The target is a CS domain-containing protein from Ostreococcus tauri.

Target sequence: MDYSRFDAIELSSEDEEEEEEKRLICERRAAHDAVRRAMESRKRGDAREEIFGLGAGHHGEDVVSLREYAWEDGEREVRVCVELPEEDMSIISSGFRSHSLNVELCGTRRYRFAVAELSMEIRPNQSECFIDEYGRRLVCKIVKFGKCPWSVLACT

Starting binder sequence: SEEELMEELRRLLREHGLSLEIDDGGNLHVYFYNPKTDYTRRVSIHATGNRAFWLRIIIRMVRRRLAQ

Predicted starting complex, target first:
Amino acid sequence: MDYSRFDAIELSSEDEEEEEEKRLICERRAAHDAVRRAMESRKRGDAREEIFGLGAGHHGEDVVSLREYAWEDGEREVRVCVELPEEDMSIISSGFRSHSLNVELCGTRRYRFAVAELSMEIRPNQSECFIDEYGRRLVCKIVKFGKCPWSVLACT
Amino acid sequence: SEEELMEELRRLLREHGLSLEIDDGGNLHVYFYNPKTDYTRRVSIHATGNRAFWLRIIIRMVRRRLAQ
Repeated sequence: MDYSRFDAIELSSEDEEEEEEKRLICERRAAHDAVRRAMESRKRGDAREEIFGLGAGHHGEDVVSLREYAWEDGEREVRVCVELPEEDMSIISSGFRSHSLNVELCGTRRYRFAVAELSMEIRPNQSECFIDEYGRRLVCKIVKFGKCPWSVLACT
Repeated sequence: SEEELMEELRRLLREHGLSLEIDDGGNLHVYFYNPKTDYTRRVSIHATGNRAFWLRIIIRMVRRRLAQ
């Protein structure tokens, strides 16, 4: 029990969080299976239509858009948590700009989490994203340029 | 069940003088005012399906904020 040596006072809190995390994982898996089946069905019907109309992705590449998230607006930063549909995914590219972000991930297929127009300006060079230690969430830590409250994450 | 989780969230918020806002898109929002900094923090879910799943997530996020 090497990890319990670091913080005995917090063990009961951590146990409760671990149990809640386990429940969330089970429900996430069921939800992702349903979304996966819907995307496979739509892929047969919708594969012909490119969302943006320009051939940047070309017809041969299927990238699944991650469209659901939790987010938290703080005074100096915004945090976005995106539940990942697969275990053991990797970030293959990430980019922050003054009003946008784009993250591509790889598992058994390609995934993208992108916000084309963030609510307000950010500091791209201080912003970052990573997959959490359990491999279950993409976390985006977005450093705000100013301190104004955001009413939405994305304008569009 | 989704109804039980919604009631749990509303009860948790009511116990702390907070309320749940659901916007026109069905998204969930909770606000925490800090009088020391005069800043209102927001915790939000942007999702259209899997309501029970996302309710568990926002309940966890709210509980973490209340513990701080």

All structures here are computer models, and every effect on binding is predicted from their interfaces rather than measured.

The first round changes the binder's loop residue Ala47 to His and Phe53, in its second helix, to Asp. Ala47 rests against target Glu68, and Phe53 against target Glu27 and Glu83. The variant is predicted to bind much more weakly and cannot be placed reliably on the target. A carboxylate among glutamates may be repelled, though His47 could also contribute.

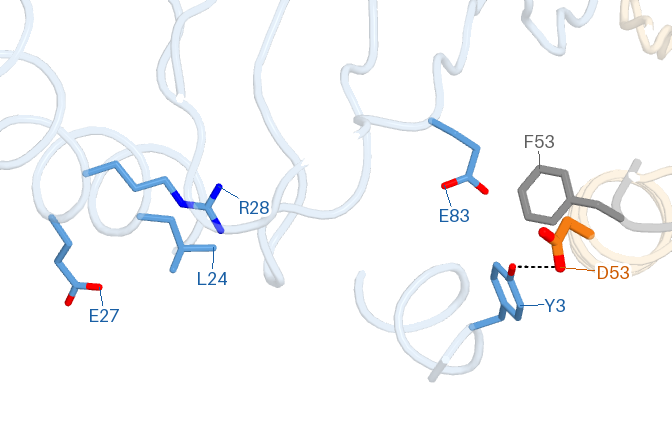
Phe53 to Asp near target Glu27 and Glu83, with the old side chain gray, the new one orange and target residues blue. In every panel, a dashed line is a polar contact in that particular model; the text counts only contacts that most of the models share.

Round two edits the same helix, Arg60 to Ala and Arg65 to Tyr. These arginines form salt bridges with target Glu21 and Glu72, respectively. The pair underperforms badly in silico. Neither replacement keeps a steady contact and the binder shifts, probably for lack of positive charge facing this acidic surface.

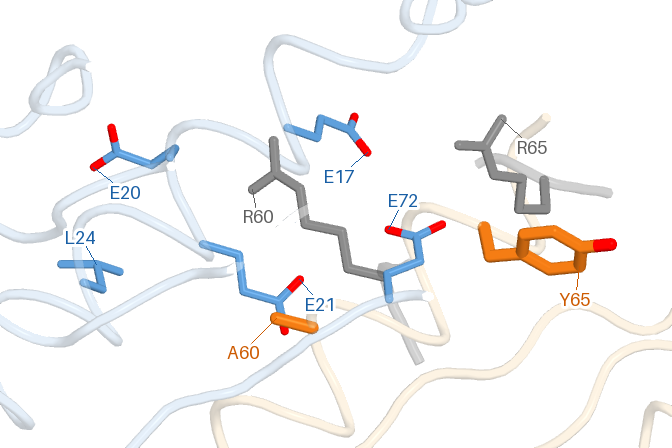
Arg60 to Ala and Arg65 to Tyr, with target Glu21 and Glu72.

Next come Arg42 to Glu and Ala47 to Gln. Arg42, in the binder's third strand, pairs backbones with target Asp73, lies against Trp71 and hydrogen-bonds to the backbone of Trp150 and Ser151; Ala47 touches target Glu68. The edits are predicted to be severely damaging, and no dependable complex emerges. Reversing the charge beside target Asp73 is a plausible cause.

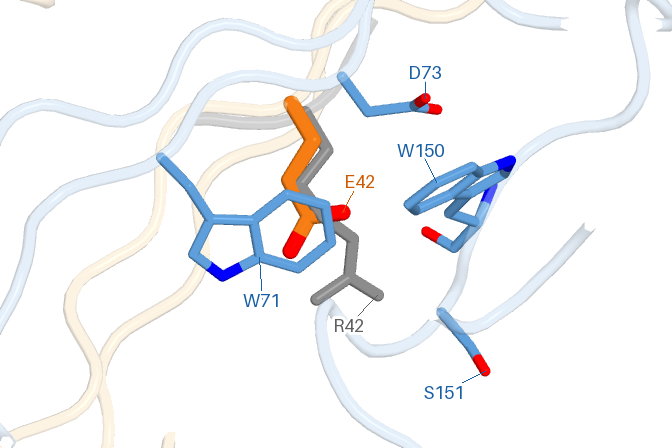
Arg42 to Glu, with target Trp71, Asp73, Trp150 and Ser151.

Round four changes Gly25 to Asp, His46 to Val and Thr48 to Ser. Strand residue His46 pairs with target Tyr69, loop residue Thr48 grazes target Glu68, and Gly25 has no stable partner. This design is predicted to bind more tightly and becomes the running best. In a shifted pose, Val46 keeps the pairing, Ser48 hydrogen-bonds to Glu68 through both backbone and side chain, and Asp25 stays unengaged. The new bonds and valine's preference for strands may both contribute.

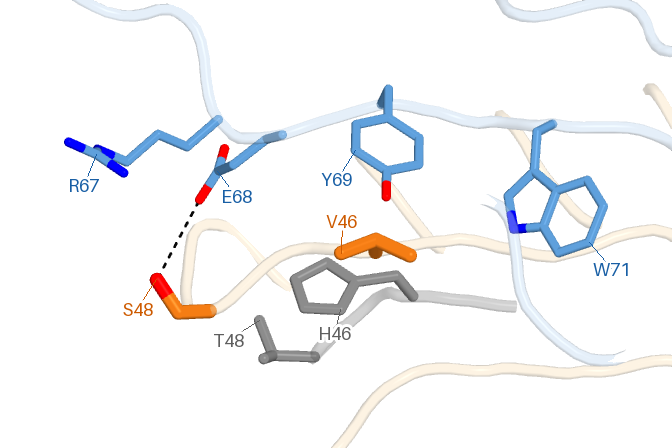
His46 to Val and Thr48 to Ser, with target Glu68 and Tyr69.

Round five combines Thr37 to Asp, Gly49 to Ala and Arg64 to Met. The loop residues Thr37 and Gly49 brush target Glu75 and Glu68, respectively, while helical Arg64 makes no lasting contact. The combination is expected to hurt considerably. The replacements engage no further, and although binder Trp54 gains contacts, Ala47 and the Ser48 backbone let go of Glu68. A disturbed loop, or added negative charge near the target's glutamates, could be responsible.

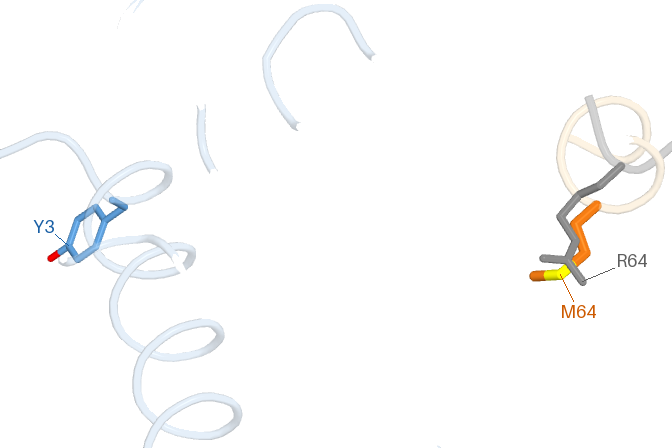
Arg64 to Met, with target Tyr3.

Two strand edits follow, Arg41 to Ser and Val46 to Ser. Arg41 now lies against target Gly74, and Val46 pairs with target Tyr69. The variant falls far below the running best in silico, with no well-defined placement. Serine favors strands less than valine and offers Tyr69 less surface, which may loosen the pairing.

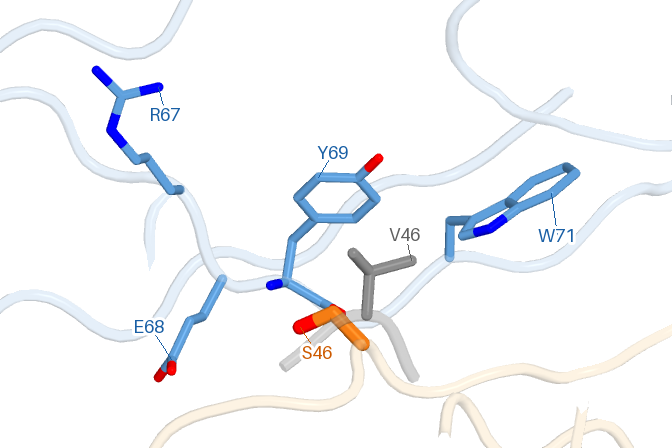
Val46 to Ser, with target Tyr69 and Trp71.

Round seven changes Arg42 to Asn, Ser44 to His and Ile45 to His. Along this strand, Arg42 pairs with target Asp73, Ser44 pairs with Trp71, and Ile45 contacts Ala70. Much weaker binding is predicted, and the binding mode is uncertain. The edits probably disrupt the middle of the strand pairing, but their effects cannot be separated.

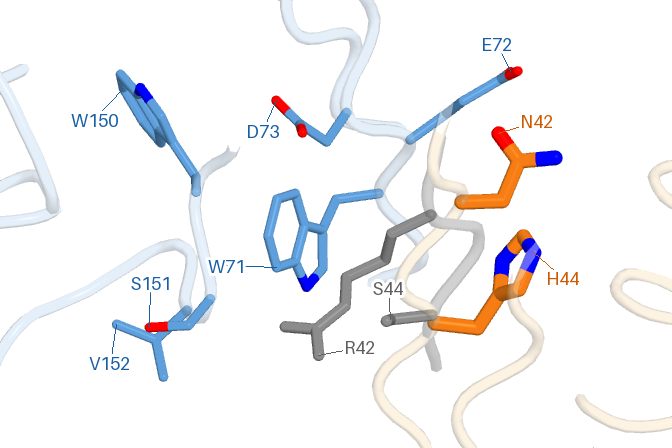
Arg42 to Asn and Ser44 to His, with target Trp71, Asp73 and Ser151.

In round eight, the edits are Ser44 to Leu and Gly49 to Leu. Ser44 sits against target Trp71, and Gly49 only skims target Glu68. Together they are predicted to be highly damaging, leaving no credible complex. One or both sites may lack room for leucine.

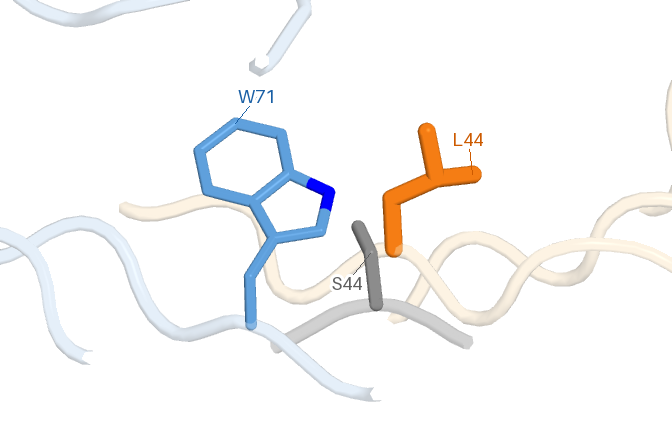
Ser44 to Leu beside target Trp71.

Round nine pairs Arg41 to Ser with Trp54 to Tyr. Arg41 touches target Gly74, while helical Trp54 hydrogen-bonds to target Glu68 and lies against Tyr69. The design outperforms the running best in silico and replaces it. The binder repositions, with Tyr54 hydrogen-bonding to the backbones of target Glu68 and Glu83 and also contacting Tyr69 and Ala70. Binder Phe53 reaches target Arg136 and Arg137, while Ser41 just grazes Asp73. The smaller, hydroxyl-bearing ring likely fits better between the target's strands. Since Ser41 is accommodated here, Ser46 becomes the likelier problem in round six.

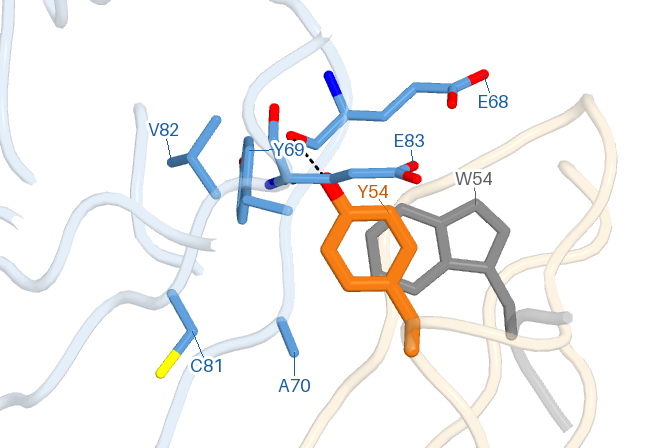
Trp54 to Tyr, with target Glu68, Tyr69, Ala70 and Glu83.

Round ten changes Tyr39 to His, Phe53 to Leu and Tyr54 to Leu. Strand residue Tyr39 hydrogen-bonds to target Asp73, Gly74 and Lys144 and lies against Pro149. Phe53 contacts target Glu83, Arg136 and Arg137, and Tyr54 bridges Glu68 and Glu83. The variant is predicted to bind far more weakly and has no reliable orientation. Losing these rings and hydroxyls probably weakens both ends of the interface.

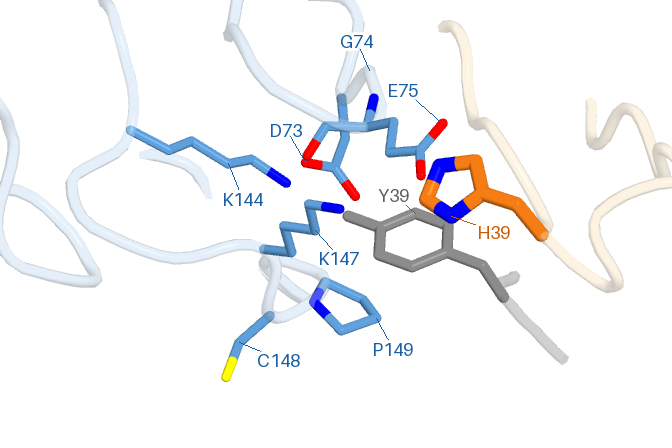
Tyr39 to His, with target Asp73, Gly74, Lys144 and Pro149.

The next set is Arg42 to Tyr, Phe53 to Arg and Tyr54 back to Trp. Arg42 contacts target Trp71, Asp73 and Ser151, Phe53 adjoins target Arg136 and Arg137, and Tyr54 bonds to the target backbone. The set underperforms sharply in silico, without a trustworthy pose. Trp54 was compatible with earlier complexes, so charge repulsion at Arg53 or the loss of Arg42 may matter more.

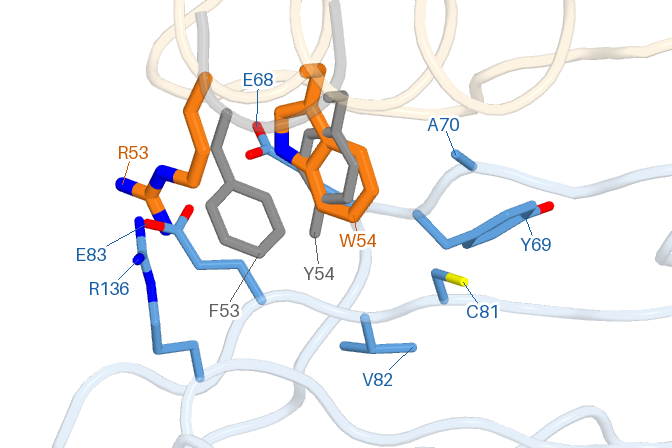
Tyr54 to Trp and Phe53 to Arg, with target Glu68, Glu83 and Arg136.

Round twelve introduces Ser44 to Trp, Phe53 to His and Ile57 to Tyr. Ser44 meets target Trp71, Phe53 meets Glu83 and the nearby arginines, and helical Ile57 meets Cys81. These edits are expected to hurt greatly, and the model settles on no clear complex. Crowding at position 44 would fit the earlier histidine and leucine results, though each came with other edits.

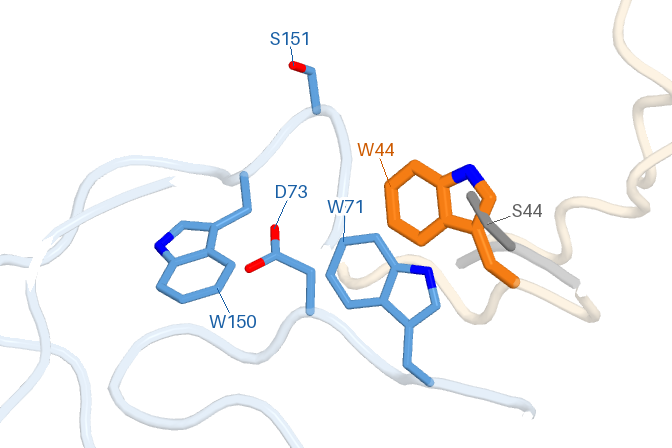
Ser44 to Trp, with target Trp71, Asp73, Trp150 and Ser151.

Round thirteen changes Ser41 to Leu, Ala47 to Gly and Arg65 to Leu. Ser41 skims target Asp73, Ala47 rests on Glu68, and Arg65 forms a salt bridge with Glu72 and a hydrogen bond to the Asp73 backbone. Binding is predicted to be weaker. Leu41 reaches Gly74 and Leu65 still touches Glu72, but the polar bonds of Arg65 are gone. Gly47 makes little contact, and binder Thr37 and Ser48 lose side-chain hydrogen bonds. The added nonpolar contact apparently does not compensate.

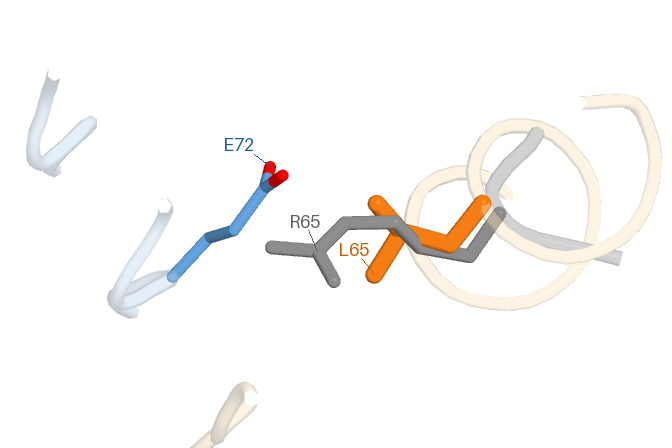
Arg65 to Leu beside target Glu72.

Round fourteen combines Val43 to Ala, Ala47 to Met and Met61 to Lys. Strand residue Val43 and helical Met61 both contact target Glu72, and Ala47 contacts Glu68. The result is predicted to be strongly damaging. Lys61 gains a salt bridge with Glu72 and Ala43 keeps its contact, but Met47 hardly reaches Glu68, and binder Ser48 loses its bonds there. That loss, or poorer packing within the binder, may outweigh the new charge pair.

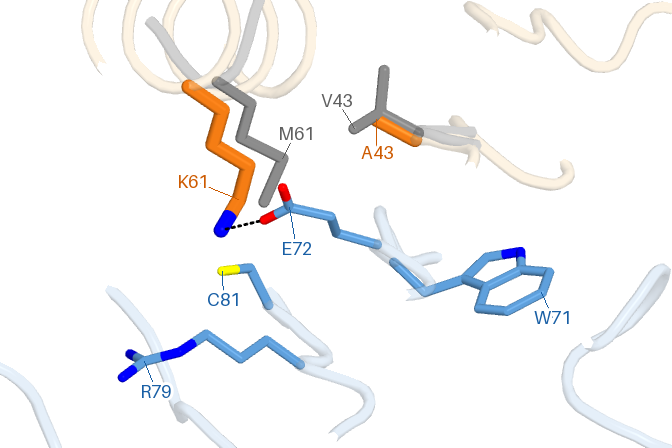
Met61 to Lys and Val43 to Ala, with target Glu72, Arg79 and Cys81.

Three helix edits follow: Phe53 to Gln, Tyr54 to Ile and Ile57 to Tyr. The original residues cover target Arg136 and Arg137, the span from Glu68 to Glu83, and Cys81, respectively. Predicted binding is far weaker, and the binder's position is unresolved. Isoleucine cannot reproduce the hydroxyl bonds of Tyr54, and Tyr57 may be too bulky.

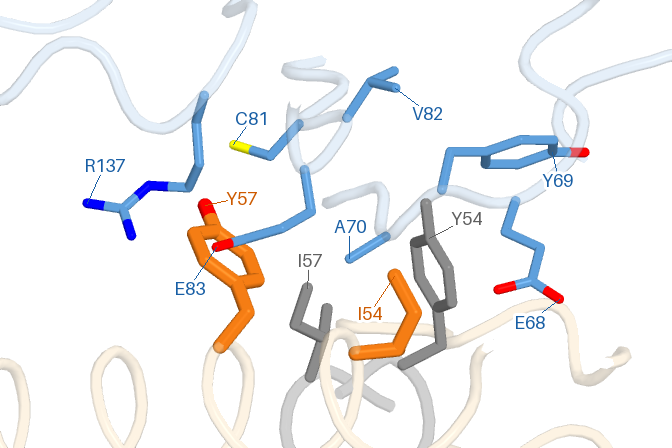
Tyr54 to Ile and Ile57 to Tyr, with target Glu68, Cys81, Glu83 and Arg137.

Round sixteen changes Tyr39 to Arg, Ser48 to Asn and Arg64 to Pro. Tyr39 bonds to target Asp73, Gly74 and Lys144, and Ser48 to Glu68. Arg64 now forms a salt bridge with target Glu72, close to Arg79. The variant underperforms in silico. Arg39 bonds to the backbone of target Gly74 and Lys147 but brings positive charge near Lys144. Asn48 keeps only the backbone bond, and Pro64 disengages and may distort the helix. Any of these could account for the decline.

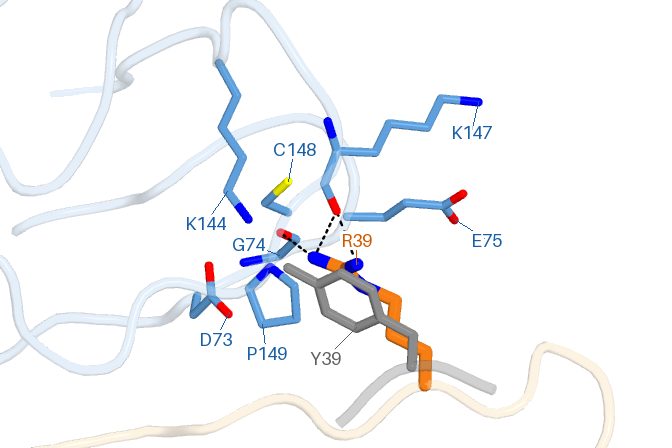
Tyr39 to Arg, with target Asp73, Gly74, Lys144 and Lys147.

Round seventeen makes the edits Val46 to Pro, Phe53 to Tyr and Ile57 to Leu. Val46 pairs with target Tyr69, Phe53 contacts Glu83, Arg136 and Arg137, and Ile57 contacts Cys81. They are expected to hurt substantially. Pro46 still touches Tyr69 but loses the pairing, and binder residues 47, 48 and 54 lose interactions with target Glu68. Tyr53 retains only Glu83, and Leu57 moves to Arg137. Proline's missing backbone NH is a likely cause.

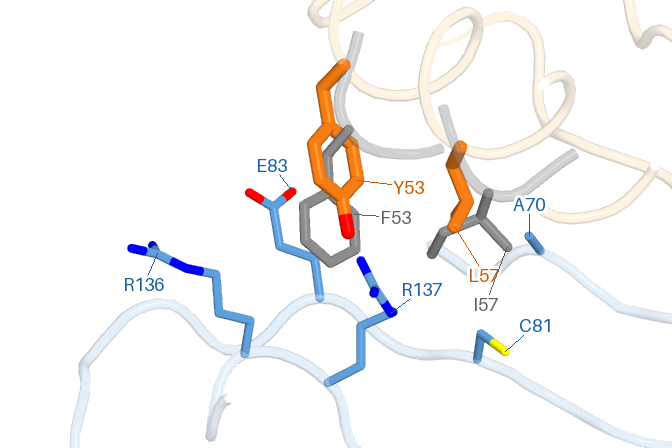
Phe53 to Tyr and Ile57 to Leu, with target Cys81, Glu83, Arg136 and Arg137.

Round eighteen changes loop residue Ser19 to Glu and helical Arg51 to Leu, neither of which holds a contact with the target. The edits are predicted to be tolerated, with little change, and the running best stands. Both replacements also stay out of the interface, which probably explains the neutral result.

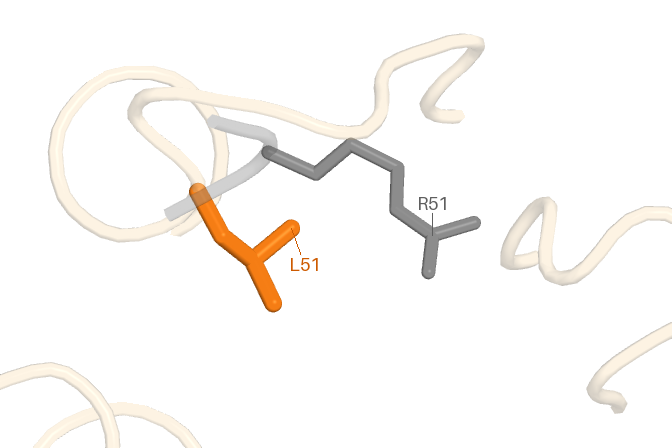
Arg51 to Leu, with no target residue close enough to draw.

Round nineteen combines Gly49 to Ser, Arg51 to Leu and Ile58 to Met. The Gly49 backbone now hydrogen-bonds to target Glu68, while helical Arg51 and Ile58 have no steady target partner. The design is predicted to bind more tightly and becomes the running best. As the pose adjusts, Ser49 adds a side-chain hydrogen bond to Glu68, and binder Asn50 meets target Glu83. Leu51 and Met58 remain unengaged. The serine hydroxyl is the most direct explanation, although an indirect effect of the other edits is possible.

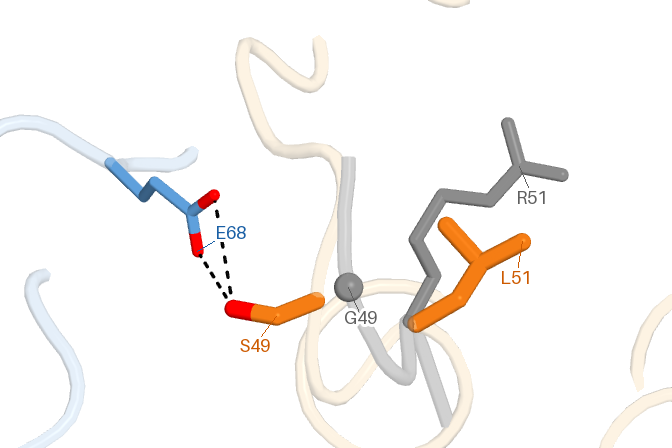
Gly49 to Ser and Arg51 to Leu, with target Glu68.

This design is the best overall and far outperforms the start in silico, with a confidently modelled interface. It carries Asp25, Ser41, Val46, Ser48, Ser49, Leu51, Tyr54 and Met58.

Final binder sequence: SEEELMEELRRLLREHGLSLEIDDDGNLHVYFYNPKTDYTSRVSIVASSNLAFYLRIMIRMVRRRLAQ

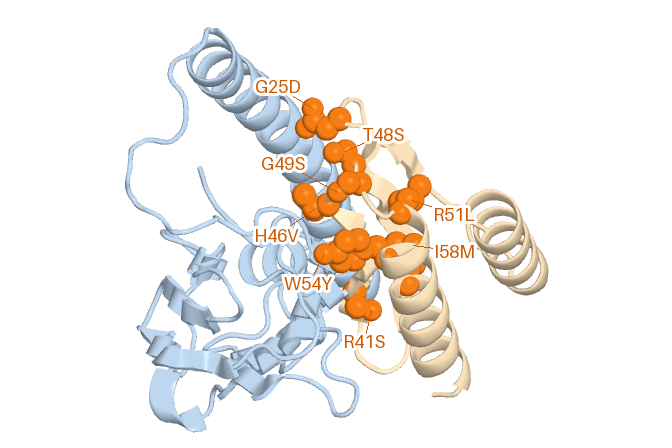
The final complex, with the target pale blue, the binder pale orange and side chains that differ from the start as orange spheres.

For this target, the predictions favor a binder strand that pairs through positions 42, 44 and 46 with target Asp73, Trp71 and Tyr69. The preferred side chains are arginine at 42, a small serine at 44 and valine at 46, with Tyr39 bonding to target Asp73 and Lys144 at one end. At the other, a compact Ala47, Ser48 and Ser49 loop supplies hydrogen bonds to target Glu68. On the helix, the favored residues are Tyr54 bridging the backbones of target Glu68 and Glu83, Phe53 against Glu83 and Arg136, Ile57 against Cys81, and Arg65 paired with Glu72.

Because edits came in groups, these preferences are inferences. They argue against bulk at binder positions 44 and 47, proline or serine at 46, like charges facing across the interface, and replacing Tyr39, Arg42, Phe53, Tyr54 or Arg65. A new salt bridge or nonpolar contact is not expected to pay off if it costs the strand pairing or the hydrogen bonds to target Glu68.